# Fitting an antibody to a Photobacterium antitoxin-domain protein

How does an antibody cover greasy side chains without stranding the polar groups between them? That is the problem posed by this site on an antitoxin Xre/MbcA/ParS-like toxin-binding domain-containing protein from Photobacterium. Its helices and loops mix leucines and phenylalanines with charges, amides and exposed backbone, and a polar group buried without a partner is costly.

All structures and changes in binding here are predictions, not measurements.

Target sequence: MAKSLEQANELLRSWGATIAQCNTAFPTTADQIESDTRINTLFSIQESLELLFNDAKQRQGFMTSTHKNMFDNHKPLSLIANGKLDDLIEVQRQIRSLVCI

Starting antibody Fv: VH: DVQLQESGPSLVKPSQTLSLTCSVTGDPEDNLVASWIRKFPGNRLEYMGYVIPSGTTFYNPSLKSRISITRDTSKNQYYLDLNSVTTEDTATYYCANGFLIYWGQGTLVTVSA VL: DIVLTQSPATLSVTPGNSVSLSCRASQSVEDYLHWYQQKSHESPRLLIKAASKRVSGIPSRFSGSGSGTDFTLSINSVETEDFGMYFCQQLPQRPGTFGGGTKLEIK

The two are predicted to dock like this:
């Protein structure tokens, strides 16, 4: 199901992203295919987070906290917002591993 | 860091329920996936199941009708109940957390008449 | 069900030599394959996650490779503390399942 950039920004804000982080999560140098990939990856992460946590506040807490082992003392949201596609995909892989899909 | 400690009986009779507790201390952010694993004589490992913060459980199909894993976040504890045990359930039982980075020391449970 | 087959069952090695341990999956697990070490009287320790990512604190002599169905754990220049059991684990089948293990022992 296709999602828009506006919906992706709303999702990022729901995780606790600042406006600046929403902007850097979608680099201006990305073409449409890469931007669609980033959007789809964000919503895939949300699906896994919904399996892990029933409560949106818990999902936000996870995304804004540092994780020593899973994310090498980084916040998942900071990795998503750094503009590197590989880091976004790695966040997806790590969270998906917790739910084994 | 997270520390885990198993507790419960070391001897259980056949047909009874094996009940174990995992007590967790340390960073709650590393306590998301609460798992039970057992090692049989002969060094075979079996992932029994886990519970995640939502309360959703995932059980090994071989144990599905007999296993229950629950958690009490207020006590930083989670629990294993294994019903209707037989001598084939004799094993060392481990609790583990994270991506199975943090493991308890294990507790040997013998099922014997 | 996904079956993980580890070989060899036992591997004898002189310290200083290098070894490779095999794990084969009955169907593709992509790169969702982990490696654990368990020494005598200890709990398992995670060495490698996602086929090739060494966990923080694990010596660089440990490395993992492979994807799909065929995976290898390599230990360059085995040290005396490396002897023990090694297990692979897959994640796509929930909960994850373990291979039967490889015992690494002194020659």
């Amino acid at each position: 199901m296709a999602k828009s950039l506006e919906q992706a920004n709303e999702l990022l804000r729901s995780w606790g992203a600042t406006i600046a982080q929403c902007n850097t999560a979608f680099p201006t140098t990305a073409d449409q295919i890469e931007s669609d990939t980033r959007i789809n990856t964000l919503f895939s992460i949300q699906e896994s987070l919904e399996l892990l946590f029933n409560d949106a506040k818990q999902r936000q807490g996870f995304m804004t906290s540092t994780h020593k082992n899973m994310f090498d003392n980084h916040k998942p949201l900071s990795l998503i917002a750094n503009g590197k596609l590989d880091d976004l995909i790695e966040v997806q892989r790590q969270i998906r591993s917790l739910v084994c899909i | 860091d997270v520390q885990l400690q198993e507790s419960g009986p070391s001897l259980v009779k056949p047909s009874q329920t094996l009940s174990l507790t995992c007590s967790v201390t340390g960073d709650p952010e590393d306590n998301l996936v609460a798992s039970w694993i057992r090692k049989f004589p002969g060094n075979r490992l079996e992932y029994m199941g886990y519970v995640i913060p939502s309360g959703t459980t995932f059980y090994n199909p071989s144990l599905k009708s007999r296993i229950s894993i629950t958690r009490d976040t207020s006590k930083n504890q989670y629990y294993l109940d294994l019903n209707s045990v037989t001598t084939e359930d004799t094993a060392t039982y481990y609790c583990a957390n994270g991506f199975l980075i943090y493991w308890g020391q294990g507790t040997l449970v013998t099922v014997s008449a | 069900d996904i079956v993980l087959t580890q070989s060899p069952a036992t591997l004898s090695v002189t310290p200083g030599n290098s070894v490779s341990l095999s794990c084969r999956a009955s169907q593709s697990v992509e790169d969702y394959l982990h490696w654990y070490q368990q020494k005598s009287h200890e709990s398992p320790r995670l060495l490698i996650k996602a086929a090739s990512k060494r966990v923080s604190g694990i010596p660089s002599r440990f490395s993992g490779s492979g994807s799909g169905t065929d995976f290898t754990l390599s230990i360059n220049s085995v040290e005396t503390e490396d002897f023990g059991m090694y297990f692979c684990q897959q994640l796509p089948q929930r909960p994850g399942t373990f291979g039967g293990g490889t015992k690494l022992e002194i020659k």

Residues are numbered sequentially along each chain, not by an antibody convention. Each step alters the current lead, the best design so far, and is judged against it.

## The target's C-terminal tail and the rim

Q: What happens with heavy-chain D30T/Y50T and light-chain R94V?

A: The design ranks worse, with no reliable pose. Light-chain Arg94 had hydrogen-bonded to the backbone of target Val99 and lain along the tail through Ile101, while the other two residues only grazed the target. Shrinking both arginine and tyrosine may leave the tail unsupported.

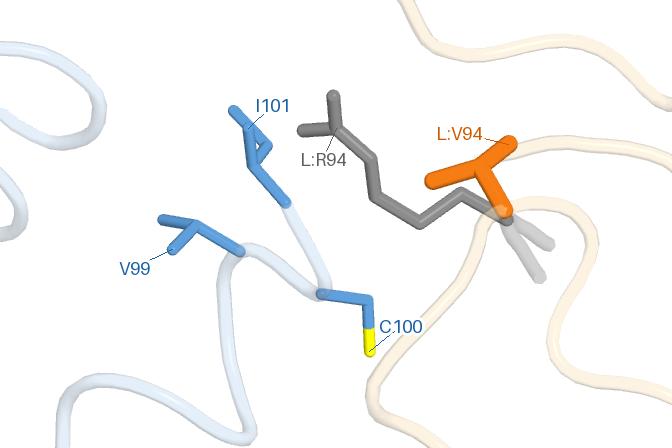
Light-chain R94V beside target Val99, Cys100 and Ile101, with the old side chain gray, the new one orange and the target's residues blue. Here and below, any dashes link polar atoms that lie close in one sampled model; the description keeps to bonds found in a majority of the models.

Q: How do heavy-chain I52F/Y102S and light-chain D31Y fare?

A: Predicted binding is essentially unchanged, so the current lead stays. Heavy-chain Phe52 extends its contact from target Leu52 to Leu51 and Val99. However, heavy-chain Ser102 loses the hydrogen bond to target Asn69, and light-chain Tyr31 the salt bridge to target Arg93. Gains and losses may cancel.

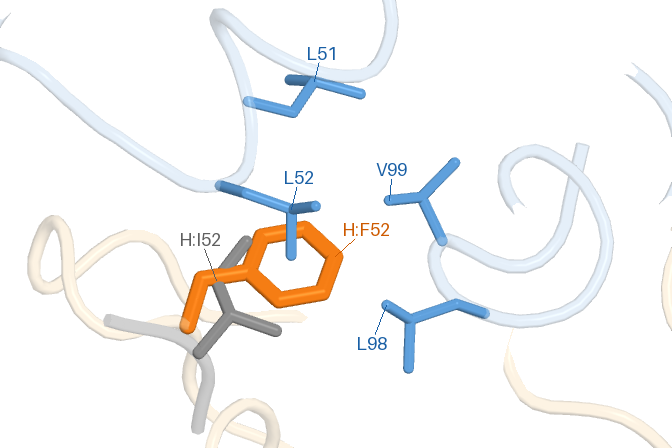
Heavy-chain I52F with target Leu51, Leu52, Leu98 and Val99.

Q: What about heavy-chain E29P with light-chain D31N?

A: The modelled interface deteriorates sharply, and placement becomes uncertain. Heavy-chain Glu29 had rested against target Ser65, and light-chain Asp31 had paired with target Arg93. The previous step tolerated losing that pair, so proline's constraint on the loop is a suspect, though an unproven one.

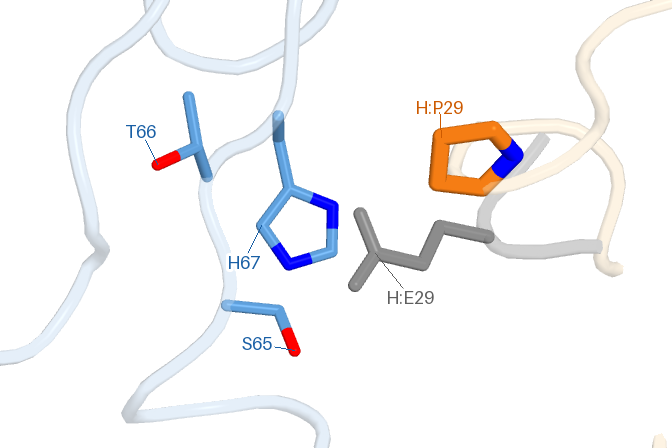
Heavy-chain E29P near target Ser65, Thr66 and His67.

Q: What follows from heavy-chain L32F/V33A/Y50I and light-chain D31N?

A: Predicted binding is reduced, again without a dependable pose. Heavy-chain Leu32 had met target Phe53 and Phe62, and heavy-chain Val33 had met target Leu98. Reshaping this hydrophobic surface while removing a charge may spoil the fit, but no single replacement can be blamed.

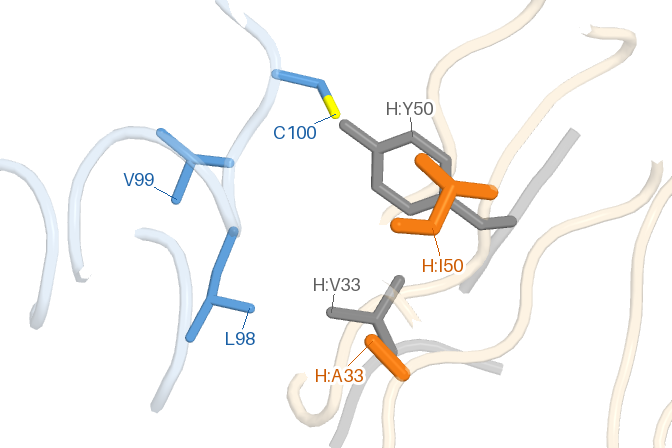
Heavy-chain Y50I/V33A beside target Leu98, Val99 and Cys100.

## Light-chain CDR3 and the neighbouring loops

Q: What does light-chain P92N/R94P do?

A: It ranks better and becomes the current lead. Light-chain Asn92 hydrogen-bonds through its backbone to target Arg96, while light-chain Pro94 keeps only the contact with target Ile101. Heavy-chain Tyr50 takes over bonding to the backbone of target Val99. Moving the proline plausibly reshapes the loop to suit the tail.

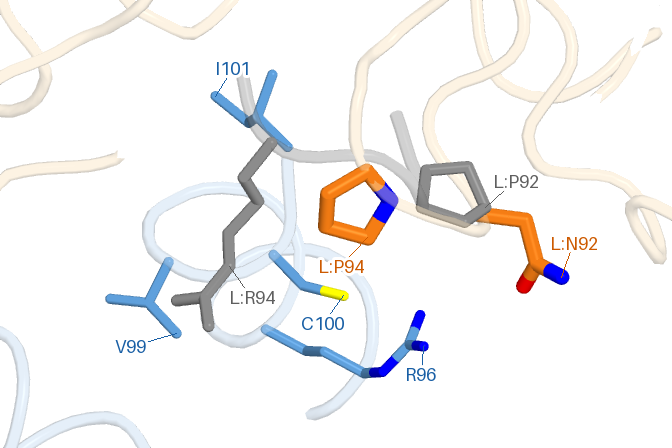
Light-chain R94P/P92N with target Arg96, Val99, Cys100 and Ile101.

Q: How does the design respond to heavy-chain V33P/Y50L and light-chain Y32I/N92V?

A: It ranks far worse and cannot be placed with confidence. Leucine cannot supply heavy-chain Tyr50's bond to target Val99. The residues that met target Arg93, Arg96 and Leu98 change too, so the damage may be shared.

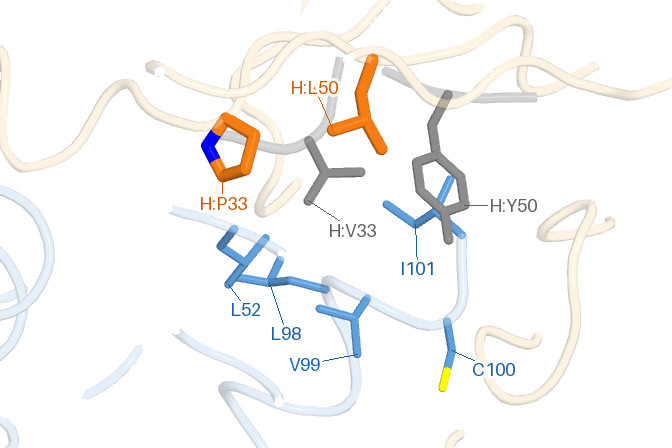
Heavy-chain Y50L/V33P among target Leu52, Leu98, Val99 and Ile101.

Q: What comes of heavy-chain G98Q with light-chain L91N?

A: The ranking holds about level, and neither is adopted here. Heavy-chain Gln98 reaches target Leu98, which glycine did not, but light-chain Asn91 only brushes target Ile101, where leucine sat snugly. This looks like an even trade.

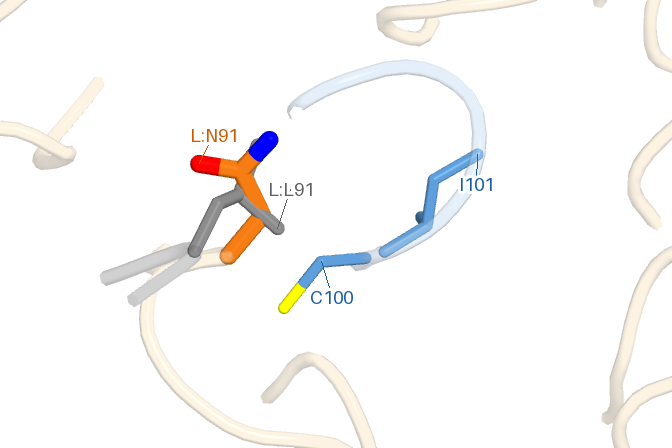
Light-chain L91N beside target Cys100 and Ile101.

Q: And heavy-chain I52F/S54D with light-chain D31Y/L91T?

A: Predicted binding is greatly reduced, with no trustworthy pose. Heavy-chain I52F and light-chain D31Y were tolerated earlier, which points toward the other two. Heavy-chain Ser54 had bonded to the backbone of target Leu51 and Leu52, and aspartate could be repelled by carbonyl oxygens there. Light-chain Thr91 may also cover target Ile101 poorly.

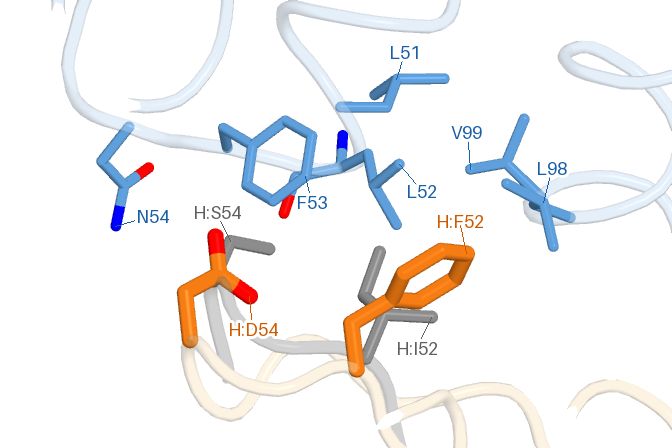
Heavy-chain I52F/S54D, laid onto the earlier design's pose, with target Leu51, Leu52, Phe53 and Asn54.

Q: What is the effect of heavy-chain I52L/G98Q and light-chain V55L/L91N?

A: The modelled interface improves, and all four are carried forward. Heavy-chain Leu52 spans target Leu51, Leu52 and Val99, heavy-chain Gln98 meets target Leu98, and light-chain Asn91 bonds to the backbone of target Cys100. Heavy-chain G98Q with light-chain L91N was neutral, so the added leucines seem to matter. The heavy-chain one is likelier, since light-chain Leu55 makes no lasting contact.

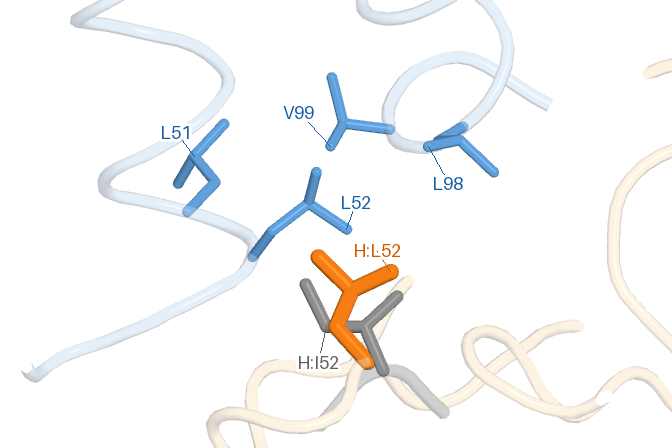
Heavy-chain I52L with target Leu51, Leu52, Leu98 and Val99.

## The heavy-chain loops and target Asn69

Q: Where does heavy-chain T56R/F99L leave the design?

A: Predicted binding is improved, and both replacements stay. Threonine hardly reached target Leu51, whereas the longer heavy-chain Arg56 lies against it and hydrogen-bonds to target Asn54 and the backbone of Glu50 and Leu51. Heavy-chain Leu99 keeps target Met70, trading Ser97 and Leu98 for Asn69. Either change could be responsible.

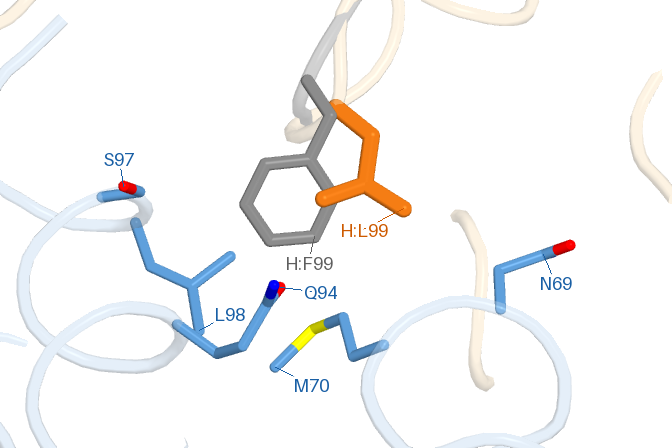
Heavy-chain F99L with target Asn69, Met70, Ser97 and Leu98.

Q: What do heavy-chain D30N/V33G/I101D and light-chain Q93E bring?

A: The design ranks better and takes over as the current lead. Heavy-chain Asp101 bonds to target Asn69, a role that heavy-chain position 30 gives up. Heavy-chain Gly33 leaves target Leu98, but heavy-chain Leu32 moves onto it and Gln98 bonds to its backbone, perhaps using the freed space. Light-chain Glu93 has no steady partner. Heavy-chain Arg56 loses its hydrogen bonds, which suggests they are dispensable.

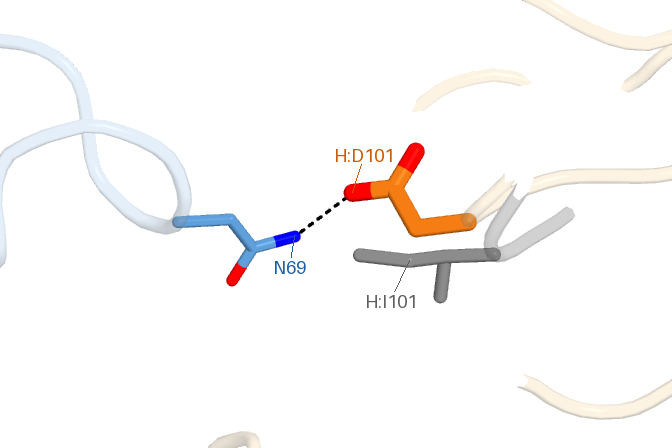
Heavy-chain I101D beside target Asn69.

## Heavy-chain CDR2 and the target's backbone

Q: How do heavy-chain Y50F/L52N and light-chain Y32W compare?

A: They rank worse. Lacking a hydroxyl, heavy-chain Phe50 loses the bond to target Val99. Heavy-chain Asn52 gains a bond to the backbone of target Leu51 but covers less hydrophobic surface. Light-chain Trp32 shifts from target Arg96 to Ser97, and light-chain Asn91 loses its bonds to both. Each loss may contribute.

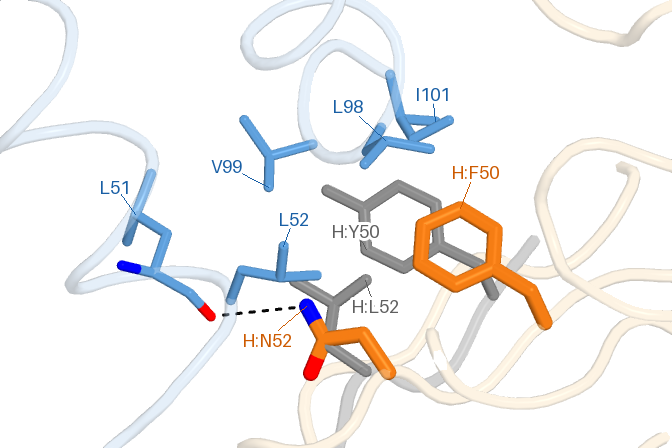
Heavy-chain L52N/Y50F with target Leu51, Leu52, Val99 and Ile101.

Q: What results from heavy-chain L52W/P53M/S54F and light-chain P94V?

A: The modelled interface deteriorates badly. Heavy-chain Phe54 touches target Phe53 and Gln58 but forfeits serine's hydrogen bonds to target Leu51, Leu52 and Asn54. Heavy-chain Trp52 bonds to the backbone of target Leu52, yet heavy-chain Met53 loses contact and light-chain Val94 only skims the tail. The added bulk probably displaces CDR2.

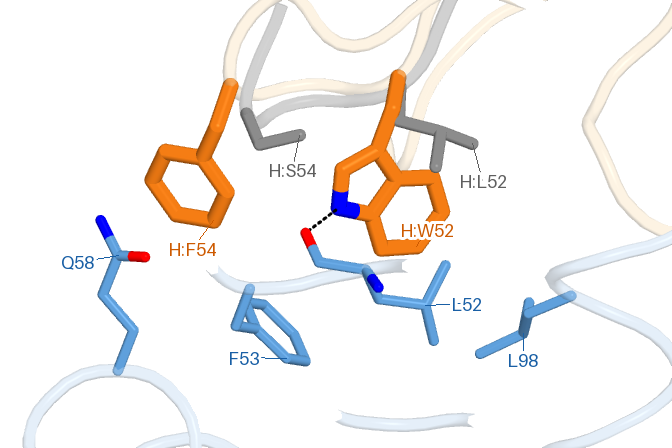
Heavy-chain S54F/L52W with target Leu52, Phe53, Gln58 and Leu98, the old binder laid onto the new pose.

Q: What about heavy-chain S54L with light-chain N91Q?

A: This pair ranks far worse. Heavy-chain Leu54 touches target residues 51 to 54 without hydrogen-bonding to them. Light-chain Gln91 keeps target Ile101 but drops the bonds to Arg96, Ser97 and Cys100. Both positions appear to depend on a short polar side chain's precise reach.

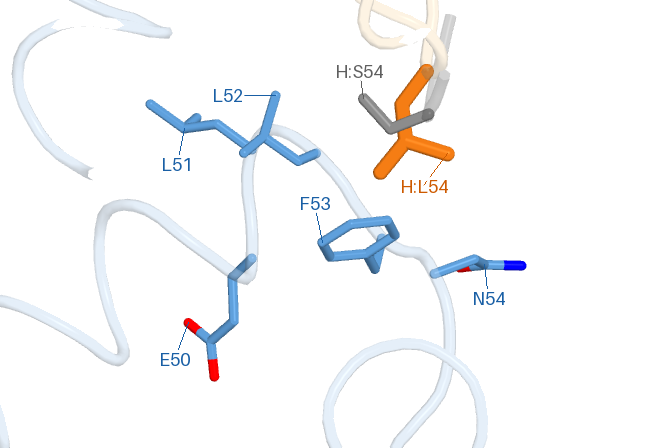
Heavy-chain S54L along target Glu50 to Asn54.

Q: What does heavy-chain S54I/L100H yield?

A: Predicted binding is steeply reduced. Heavy-chain position 100 is marginal to the interface before and after. Heavy-chain Ile54 loses serine's hydrogen bonds, and its neighbours slip off target Leu52 and Phe53. Losing serine is the likely cause, although histidine could disturb the antibody itself.

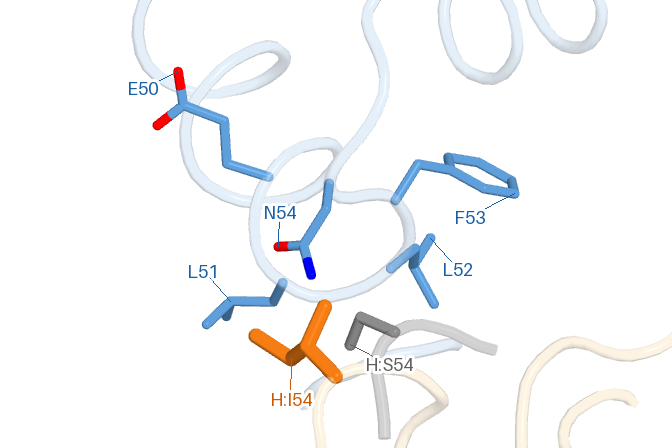
Heavy-chain S54I along target Glu50 to Asn54.

## The helix around target Phe62, and the tail

Q: How does heavy-chain N30Y/L32P/P53Q perform?

A: The modelled interface improves, and all three join the current lead. Where asparagine had no stable contact, heavy-chain Tyr30 lies across target Gln58, Gly61 and Phe62. Glycine's lack of a side chain plausibly makes room for the flat ring. Heavy-chain Pro32 retains only target Leu98, and heavy-chain Gln53 only target Phe53.

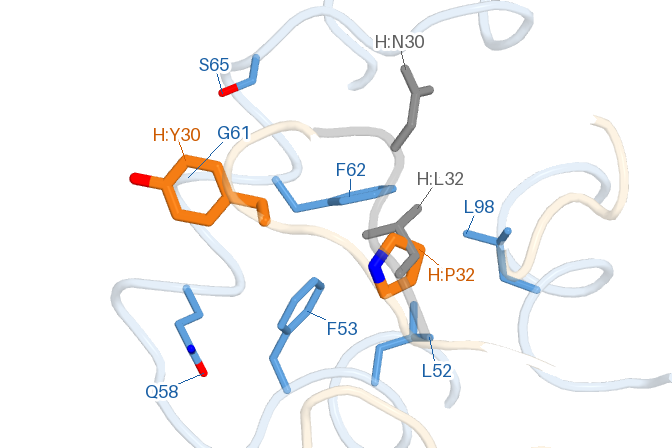
Heavy-chain L32P/N30Y with target Phe53, Gln58, Gly61, Phe62 and Leu98.

Q: What happens with heavy-chain Y50I and light-chain P94Y?

A: The design ranks much worse. Heavy-chain Ile50 loses both the packing and the backbone bond at target Val99. Light-chain Tyr94 keeps target Ile101 but not Cys100. The hold on the tail seems to loosen from both sides.

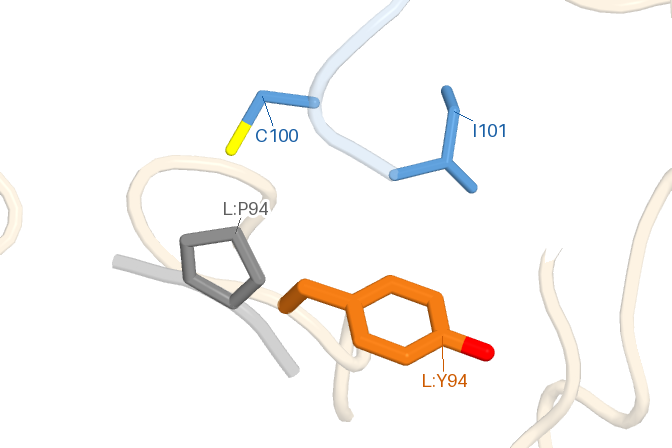
Light-chain P94Y beside target Cys100 and Ile101.

Q: What is the outcome of heavy-chain Y30F/S54G?

A: Predicted binding is reduced. Heavy-chain Phe30 keeps tyrosine's contacts. Heavy-chain Gly54 preserves the backbone pairing with target Leu52 but loses the links to Leu51, Phe53 and Asn54. That suggests small size is not enough, and that serine's hydroxyl matters.

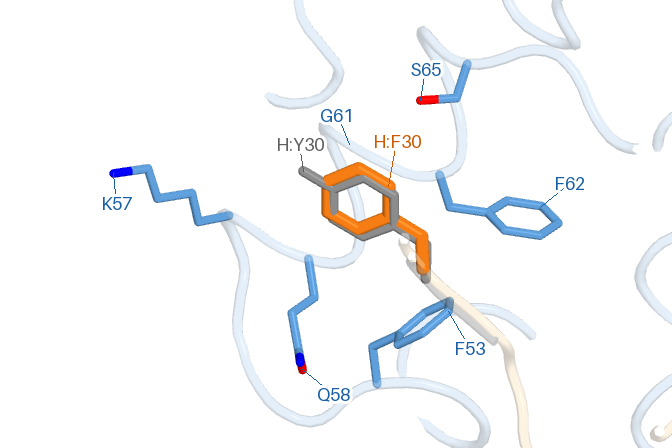
Heavy-chain Y30F with target Gln58, Gly61 and Phe62.

## What this target wants

The best design is the one completed by heavy-chain N30Y/L32P/P53Q. It ranks far better than the start, and its interface is predicted with confidence.

Final antibody Fv: VH: DVQLQESGPSLVKPSQTLSLTCSVTGDPEYNPGASWIRKFPGNRLEYMGYVLQSGRTFYNPSLKSRISITRDTSKNQYYLDLNSVTTEDTATYYCANQLLDYWGQGTLVTVSA VL: DIVLTQSPATLSVTPGNSVSLSCRASQSVEDYLHWYQQKSHESPRLLIKAASKRLSGIPSRFSGSGSGTDFTLSINSVETEDFGMYFCQQNNEPPGTFGGGTKLEIK

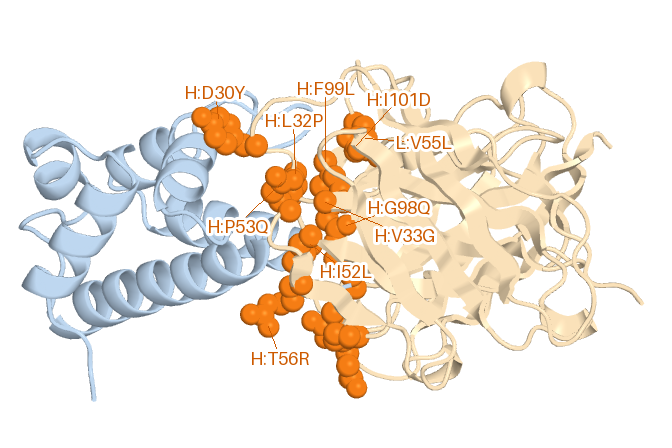
The whole final complex, with the target pale blue, the binder pale orange and side chains that differ from the start as orange spheres.

The predictions favor hydrogen bonds to the target's exposed backbone, supported by close packing. Heavy-chain Ser54 serves target residues 51 to 54, while heavy-chain Tyr50, heavy-chain Gln98 and light-chain Asn91 hold target Val99, Leu98 and Cys100 respectively. Light-chain Asn92 and Pro94 complete the fit from target Arg96 to Ile101.

Around these, the models favor leucine at heavy-chain 52 against the target's leucines, an aromatic ring at heavy-chain 30 over target Gly61, and heavy-chain Leu99 and Asp101 at target Asn69. Light-chain Glu30, Asp31 and Lys53 complement target Arg93 and Glu90, though such salt bridges look less decisive.

The predictions argue against replacing heavy-chain Ser54 or Tyr50, since every variant that did so ranked lower, and against trading backbone hydrogen bonds for bulk. Because replacements always came in groups, these preferences remain inferences.